Interviewer: The binder covers a surface of Humicola insolens endo-1,4-beta-xylanase 1 made up of the enzyme's N-terminal loop, nearby strands and adjoining loops.

The target sequence is: APFDFVPRDNSTALQARQVTPNAEGWHNGYFYSWWSDGGGQVQYTNLEGSRYQVRWRNTGNFVGGKGWNPGTGRTINYGGYFNPQGNGYLAVYGWTRNPLVEYYVIESYGTYNPGSQAQYKGTFYTDGDQYDIFVSTRYNQPSIDGTRTFQQYWSIRKNKRVGGSVNMQNHFNAWQQHGMPLGQHYYQVVATEGYQSSGESDIYVQTH

The starting minibinder, of 63 residues, is: MKTLLEEAREVLAEWPEEAARRGLYDLEFLIYEENGRLYLSVEYPDGDFNVYDAREYIERRRR

Predicted structure:
Amino acid sequence: APFDFVPRDNSTALQARQVTPNAEGWHNGYFYSWWSDGGGQVQYTNLEGSRYQVRWRNTGNFVGGKGWNPGTGRTINYGGYFNPQGNGYLAVYGWTRNPLVEYYVIESYGTYNPGSQAQYKGTFYTDGDQYDIFVSTRYNQPSIDGTRTFQQYWSIRKNKRVGGSVNMQNHFNAWQQHGMPLGQHYYQVVATEGYQSSGESDIYVQTH
Amino acid sequence: MKTLLEEAREVLAEWPEEAARRGLYDLEFLIYEENGRLYLSVEYPDGDFNVYDAREYIERRRR
């Protein structure tokens, strides 16, 4: 099929939008995903290298970040800053299919711990701390494939941090040991999520 | 029984390697949705870009 890189000069200065449109794609060799329900003000910006920034104010729900496609058991090094004013997460965030699973390795959160409404499965150590494992089910909710019913897998770090190493294989193994299998991997990103809140983050990623 | 989005994702997955074969680097490739329509986009580092209506692009590609 034709792939046309010949420029058509439709360039205009991008105007700031109140909400960055939903998108997924490649920037500087990294995959990114961005999703918002359209509420409030939220701006996602890809920056140099693996870096991205989110600024949000009185939003609905959004989630997005930069990383890889497909996800793997890689060790992820990330850093930057994460400053939610209310409900927000900083997480390694990804999806699989067959089964359809939305997974989170929560490194930090604002005012709401998502494990509080989920089923506790166990606790394990990796990357210098304990993580509590949870599972929950979403019924008829947005997914990478439209409205679906699916499970969410959570690892939630005991002590919040911004920056460090996350060995994803250890989380995948721990989930599997608790009867939480994964399917075929889609994207895996270090994401900022917000819900009815304001805040700012600026995140970069790399692998070993 | 592929959806438009599934086909757009396949196109997106091909683009980085095709760009590399042509010696083009530091491009942004994305799918985005606006006003109920799905788009495929290529942006160059200097801000030039091509935007395709995903349905039209994929339909032409099949033919």

How do they meet?

Designer: The binder's first strand pairs with the backbone of target Asn22, Glu24 and Trp26, while its first helix lies against target Phe3, Phe5 and Trp26. All structures and outcomes here are computed predictions, untested by experiment.

Interviewer: Would a mutant with isoleucine in place of Arg22 and glutamine in place of Glu28 be preferred over the starting binder?

Designer: No, the start is predicted to bind better. Binder Arg22 rests on target Phe3 and Phe5 and hydrogen-bonds to the Phe3 backbone, while binder Glu28 touches target His27 and hydrogen-bonds to target Tyr32. The mutant has no reliable placement, and neither substitution can be blamed alone.

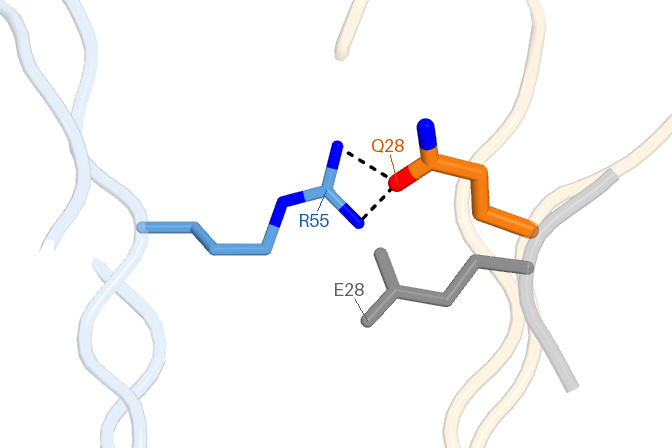
Glutamine (orange) in place of Glu28 (gray), with target Arg55 (blue) and the old binder overlaid on the new pose. These views use one predicted model apiece and draw its polar contacts as dashes; some don't hold up in repeat predictions, and the text doesn't count them.

Interviewer: Would isoleucine in place of Ala19, with histidine in place of Ile31, be a step backward?

Designer: Yes, predicted binding worsens. Binder Ala19 sits against target Phe5, and binder Ile31 pairs with the backbone of target Glu24. Extra bulk in the helix or a poorer strand former might disturb them, but the new pose is too uncertain to tell.

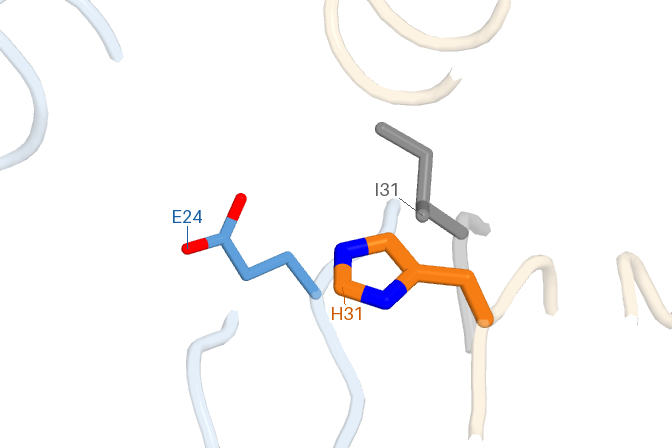
Histidine in place of Ile31, beside target Glu24.

Interviewer: Is the mutant with tyrosine in place of Phe49 going to bind worse?

Designer: No, it is predicted to bind better, and becomes the current lead. In this binder loop, phenylalanine leans on target Asn10, whereas tyrosine hydrogen-bonds to the backbone of target Thr12. Target Arg8 also gains contact with binder Tyr44 and a salt bridge to binder Asp46. The added hydroxyl plausibly suits this polar stretch.

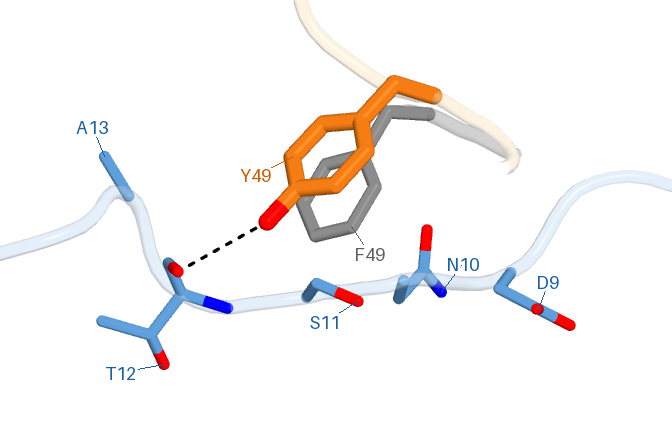
Tyrosine in place of Phe49, with target Asp9 through Ala13.

Interviewer: With histidine in place of both Glu28 and Leu30, should we expect improvement?

Designer: No, expect a decline. Both strand positions keep their packing and add hydrogen bonds, to target His27 and Tyr32 respectively. However, binder Trp15 and Phe29 come away from target Phe5, which may cost more than the new contacts supply.

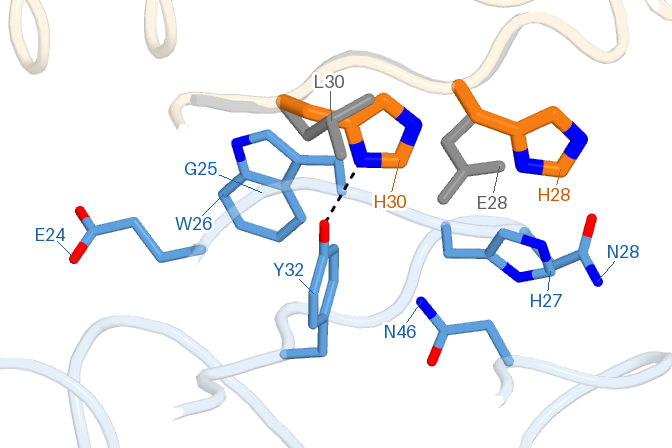
Histidines in place of Glu28 and Leu30, near target His27 and Tyr32.

Interviewer: Is valine in place of Glu28, with alanine in place of Ile31, beneficial, detrimental or neutral?

Designer: Strongly detrimental in the prediction, with no dependable pose. Valine lacks the reach and polarity that glutamate offers target His27. Alanine could still pair with the backbone of target Glu24, but it favors strands less than isoleucine does, which may loosen the pairing.

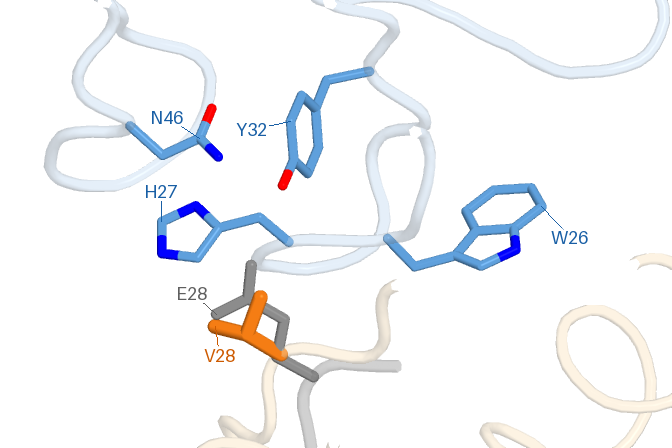
Valine in place of Glu28, with target Trp26, His27, Tyr32 and Asn46.

Interviewer: How do methionine in place of Leu27 and tryptophan in place of Phe29 affect recognition of the target?

Designer: Predicted recognition suffers badly. Both original residues touch target Phe5, and binder Phe29 also pairs with the backbone of target Trp26. The larger ring may not fit, though the mutant cannot be placed well enough to show that.

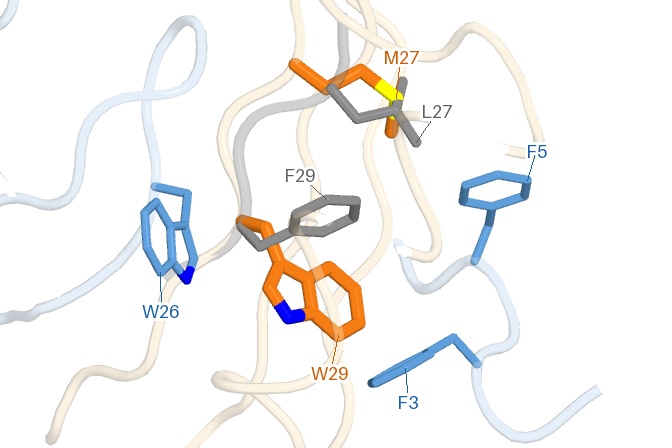
Tryptophan in place of Phe29 and methionine in place of Leu27, with target Phe3, Phe5 and Trp26.

Interviewer: Would leucine in place of Ile31, with lysine in place of Arg60, be preferred over the current lead?

Designer: No, the current lead is modelled to bind better. Leucine keeps the backbone bond to target Glu24, but lysine, in the second helix, gives up arginine's salt bridge to target Asp4. The binder shifts, and its Trp15, Ala19 and Leu27 leave target Phe5. Even conservative substitutions can rearrange an interface.

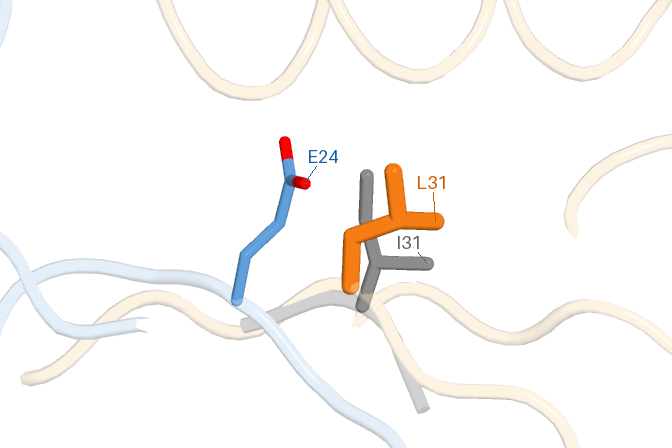
Leucine in place of Ile31, beside target Glu24.

Interviewer: Would valine in place of Trp15 and leucine in place of Asn50 set the binder back?

Designer: Yes, predicted binding worsens sharply, and no clear pose emerges. Binder Trp15 covers target Phe3 and Phe5, while binder Asn50 hydrogen-bonds to the backbone of target Pro7 and Asp9. Valine offers much less surface, and leucine's side chain cannot make those bonds, so either could contribute.

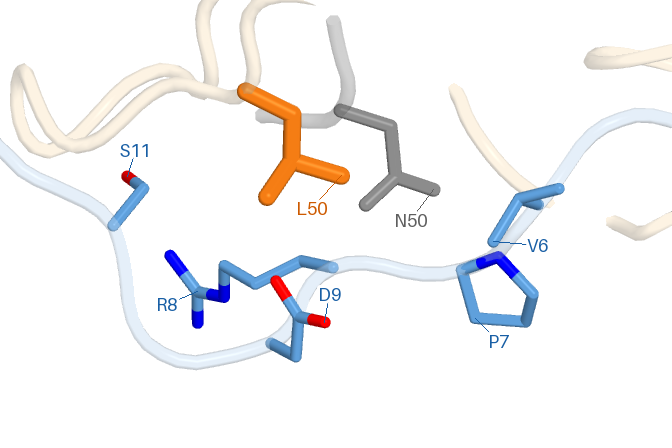
Leucine in place of Asn50, with target Val6 through Asp9 and Ser11.

Interviewer: Will the mutant with isoleucine in place of Arg9 bind worse?

Designer: Yes, far worse by prediction, with no trustworthy placement. From the first helix, binder Arg9 forms salt bridges with target Glu24 and Asp145 and hydrogen-bonds to target Tyr186 and the backbone of target Ile144. Isoleucine can do none of this, so that network appears important despite the like charge of target Arg97 nearby.

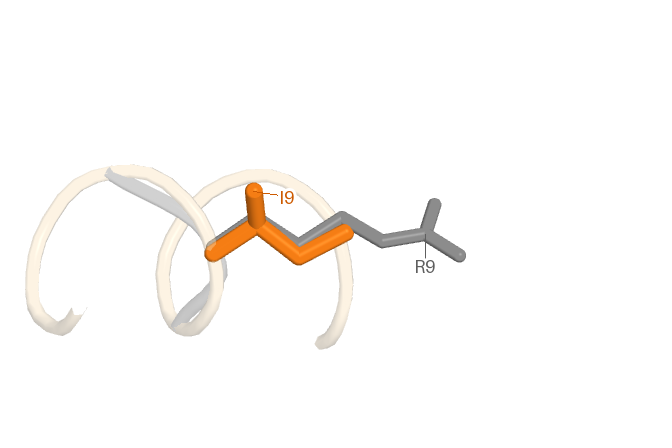
Isoleucine in place of Arg9, with the old binder overlaid on the new pose and no target residue close enough to draw.

Interviewer: If we introduce tyrosine in place of Phe29, should the binder improve?

Designer: No, expect a steep decline. Binder Phe29 lies against target Phe5 while pairing with target Trp26. The new pose is uncertain, but the only addition is a hydroxyl, which is probably costly to bury among these rings.

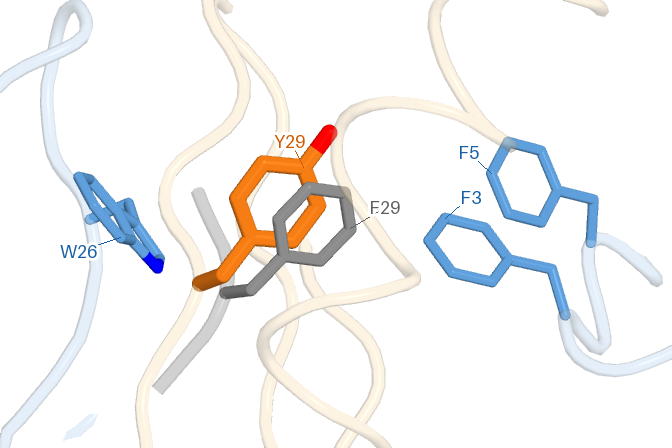
Tyrosine in place of Phe29, with target Phe3, Phe5 and Trp26.

Interviewer: How would you label phenylalanine in place of Glu18 together with proline in place of Tyr44?

Designer: Beneficial in the prediction, so both join the current lead. Binder Phe18 reaches target Pro2 as well as Phe3, which glutamate already touches. Proline drops tyrosine's contact with target Arg8 and only grazes target Phe5. Binder Leu12 and Trp15 gain contacts with target Trp26, so a better seated helix may outweigh losses at target Phe5 and Arg8.

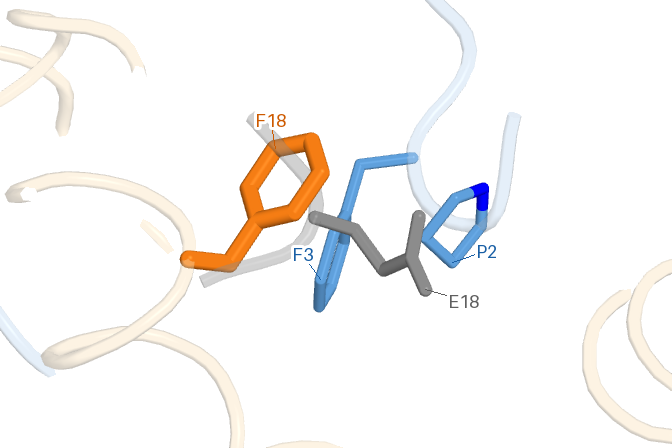
Phenylalanine in place of Glu18, with target Pro2 and Phe3.

Interviewer: What happens to recognition with serine in place of Asp26 and phenylalanine in place of Leu27?

Designer: It is predicted to suffer. Serine, like aspartate, only brushes target Asn28. Binder position 27 trades target Phe5 for target Trp26 and Gly29 and backbone bonding to target Asn28. Elsewhere, binder Leu12 leaves target Phe31 and binder Glu28 loses its bond to target Tyr32. These mixed changes don't clearly explain the decline.

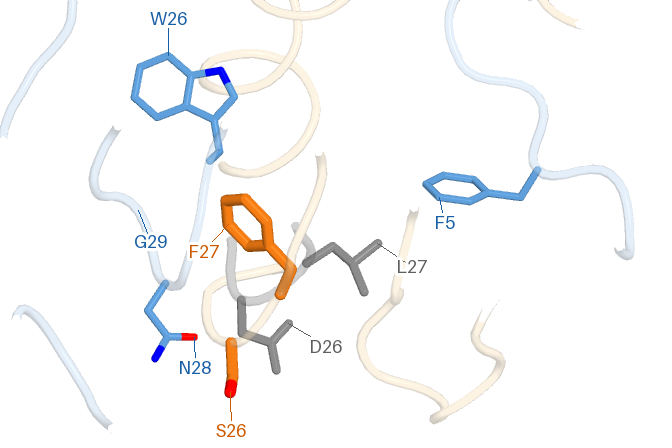
Phenylalanine in place of Leu27 and serine in place of Asp26, with target Phe5, Trp26, Asn28 and Gly29.

Interviewer: Would alanine in place of Leu12 be preferred over the current lead?

Designer: No, the current lead is expected to bind better. Binder Leu12 nestles against target Glu24, Gly25, Trp26 and Phe31, whereas alanine keeps only a backbone hydrogen bond to target Trp26. The pose moves, and binder Trp15 and Phe18 lose target Phe3, suggesting that leucine's bulk positions the helix.

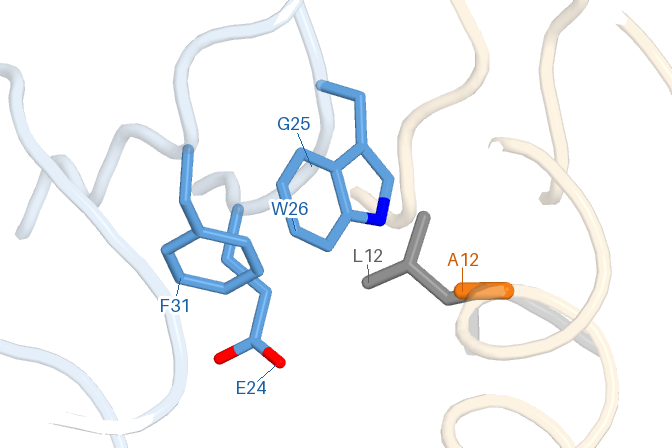
Alanine in place of Leu12, with target Glu24, Gly25, Trp26 and Phe31.

Interviewer: Would valine in place of Trp15, with tryptophan in place of Tyr49, be a step backward?

Designer: Yes, modelled binding worsens. Valine still touches target Phe3 and Trp26 but misses Phe5. Binder position 49 exchanges packing and a backbone bond with target Arg8 for contact with target Ala13 and Leu14. Thinner coverage of the target's rings may be responsible, though the substitutions aren't separated.

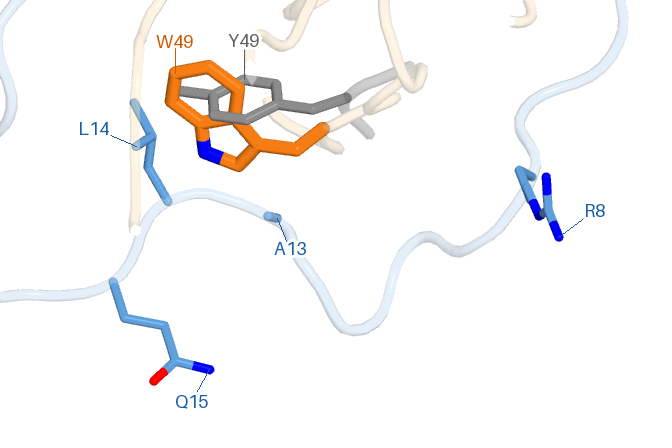
Tryptophan in place of Tyr49, with target Arg8, Ala13, Leu14 and Gln15.

Interviewer: Is a mutant with aspartate in place of Tyr25 and asparagine in place of Leu30 going to bind worse?

Designer: No, it is predicted to bind far better, and becomes the current lead. Where tyrosine skims target Asn28 and Gly29, binder Asp25 pairs backbone to backbone with target Asn28. Binder Asn30 keeps leucine's contact with target Tyr32 and adds a hydrogen bond to it. Together they may secure the strand and its preceding loop.

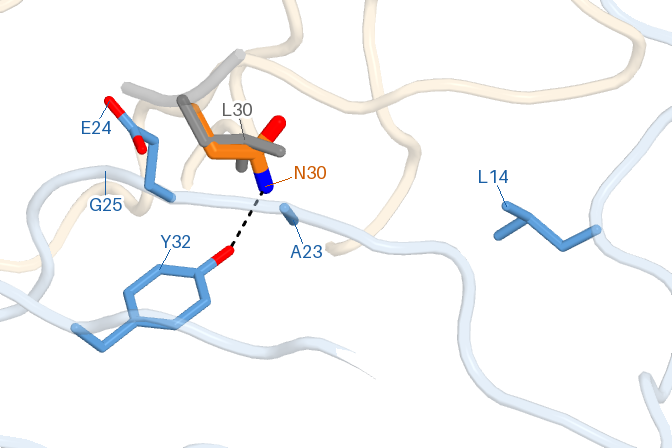
Asparagine in place of Leu30, with target Leu14, Ala23 through Gly25, and Tyr32.

Interviewer: Should we expect improvement from leucine in place of Phe29 and tryptophan in place of Asn30?

Designer: No, expect a large decline. Leucine keeps the backbone pairing with target Trp26 but loses target Phe3. Tryptophan lies on target Gly25 and Tyr32 without asparagine's hydrogen bond. The binder shifts, and its Val11, Glu14 and Trp15 also leave target Phe3, perhaps because the reshaped strand seats the helix differently.

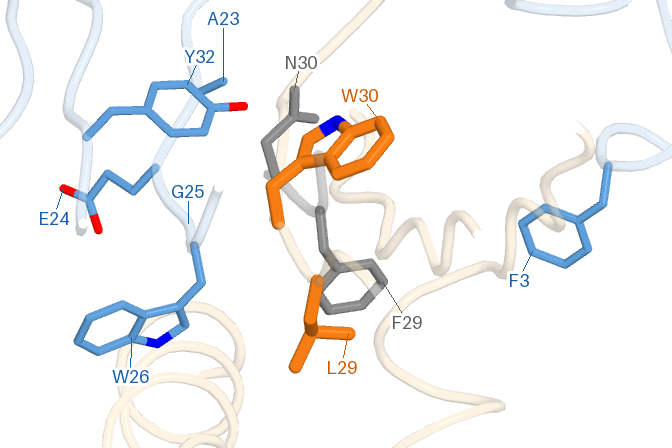
Tryptophan in place of Asn30 and leucine in place of Phe29, near target Phe3, Gly25, Trp26 and Tyr32.

Interviewer: Beneficial, detrimental or neutral: tyrosine in place of Trp15, with glutamine in place of Glu33?

Designer: Heavily detrimental, as computed, leaving the pose unresolved. Binder Trp15 spans target Phe3, Phe5 and Trp26, while binder Glu33 pairs with target Asn22 through its backbone. Glutamine could keep that bond, so the smaller ring is the likelier cause, though that is unproven.

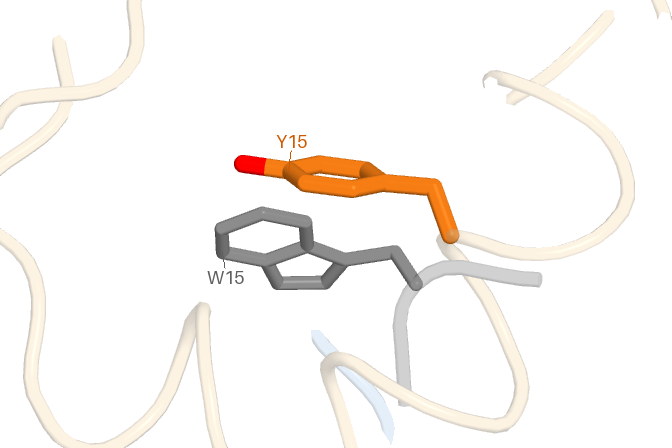
Tyrosine in place of Trp15, with the old binder overlaid on the new pose and no target residue near enough to show.

Interviewer: How is recognition affected by glutamate in place of Phe18 and alanine in place of Asn30?

Designer: Predicted recognition looks essentially the same, so the current lead stays. Glutamate keeps target Phe3 but loses Pro2, and alanine touches target Tyr32 without hydrogen bonding. New contacts from binder Arg22 and Leu24 to target Phe3 and Phe5 may compensate. Neither replaced side chain seems indispensable.

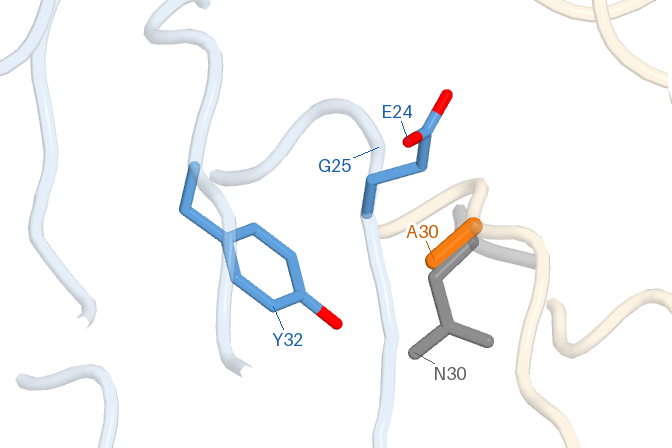
Alanine in place of Asn30, with target Glu24, Gly25 and Tyr32.

Interviewer: Which design comes out best overall?

Designer: The one carrying Phe18, Asp25, Asn30, Pro44 and Tyr49. Its interface is confidently modelled, and it is predicted to bind far better than the start.

Its sequence is: MKTLLEEAREVLAEWPEFAARRGLDDLEFNIYEENGRLYLSVEPPDGDYNVYDAREYIERRRR

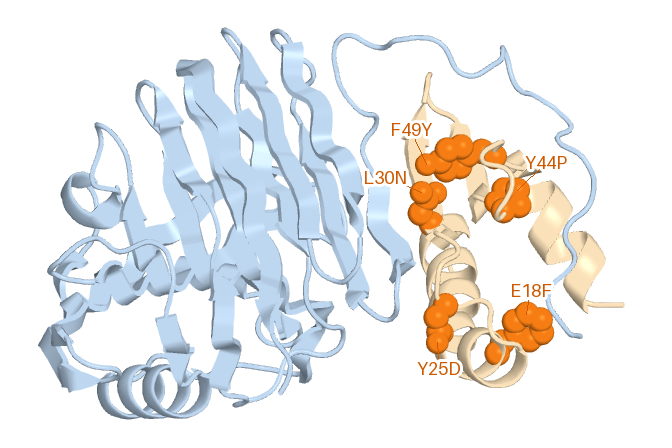
The whole final complex, with the target pale blue, the binder pale orange and side chains that differ from the start as orange spheres.

Interviewer: So what does this target want from a binder?

Designer: Single substitutions give the clearest guidance. The predictions favor arginine at binder position 9 for target Glu24 and Asp145, leucine at 12 against target Trp26 and Phe31, phenylalanine at 29 among the target's rings, and tyrosine at 49 beside its N-terminal loop.

Paired substitutions suggest, less firmly, keeping binder Trp15 across target Phe3, Phe5 and Trp26, and binder Glu28 and Ile31 in the pairing strand. They also favor binder Asp25 together with a compact residue at 30, and binder Phe18 together with Pro44.

The predictions disfavor removing binder Arg9, shrinking binder Leu12 or Trp15, adding a hydroxyl to binder Phe29, and putting a ring at binder position 30. An extra hydrogen bond seems worthwhile only while the target's aromatic patch stays well covered.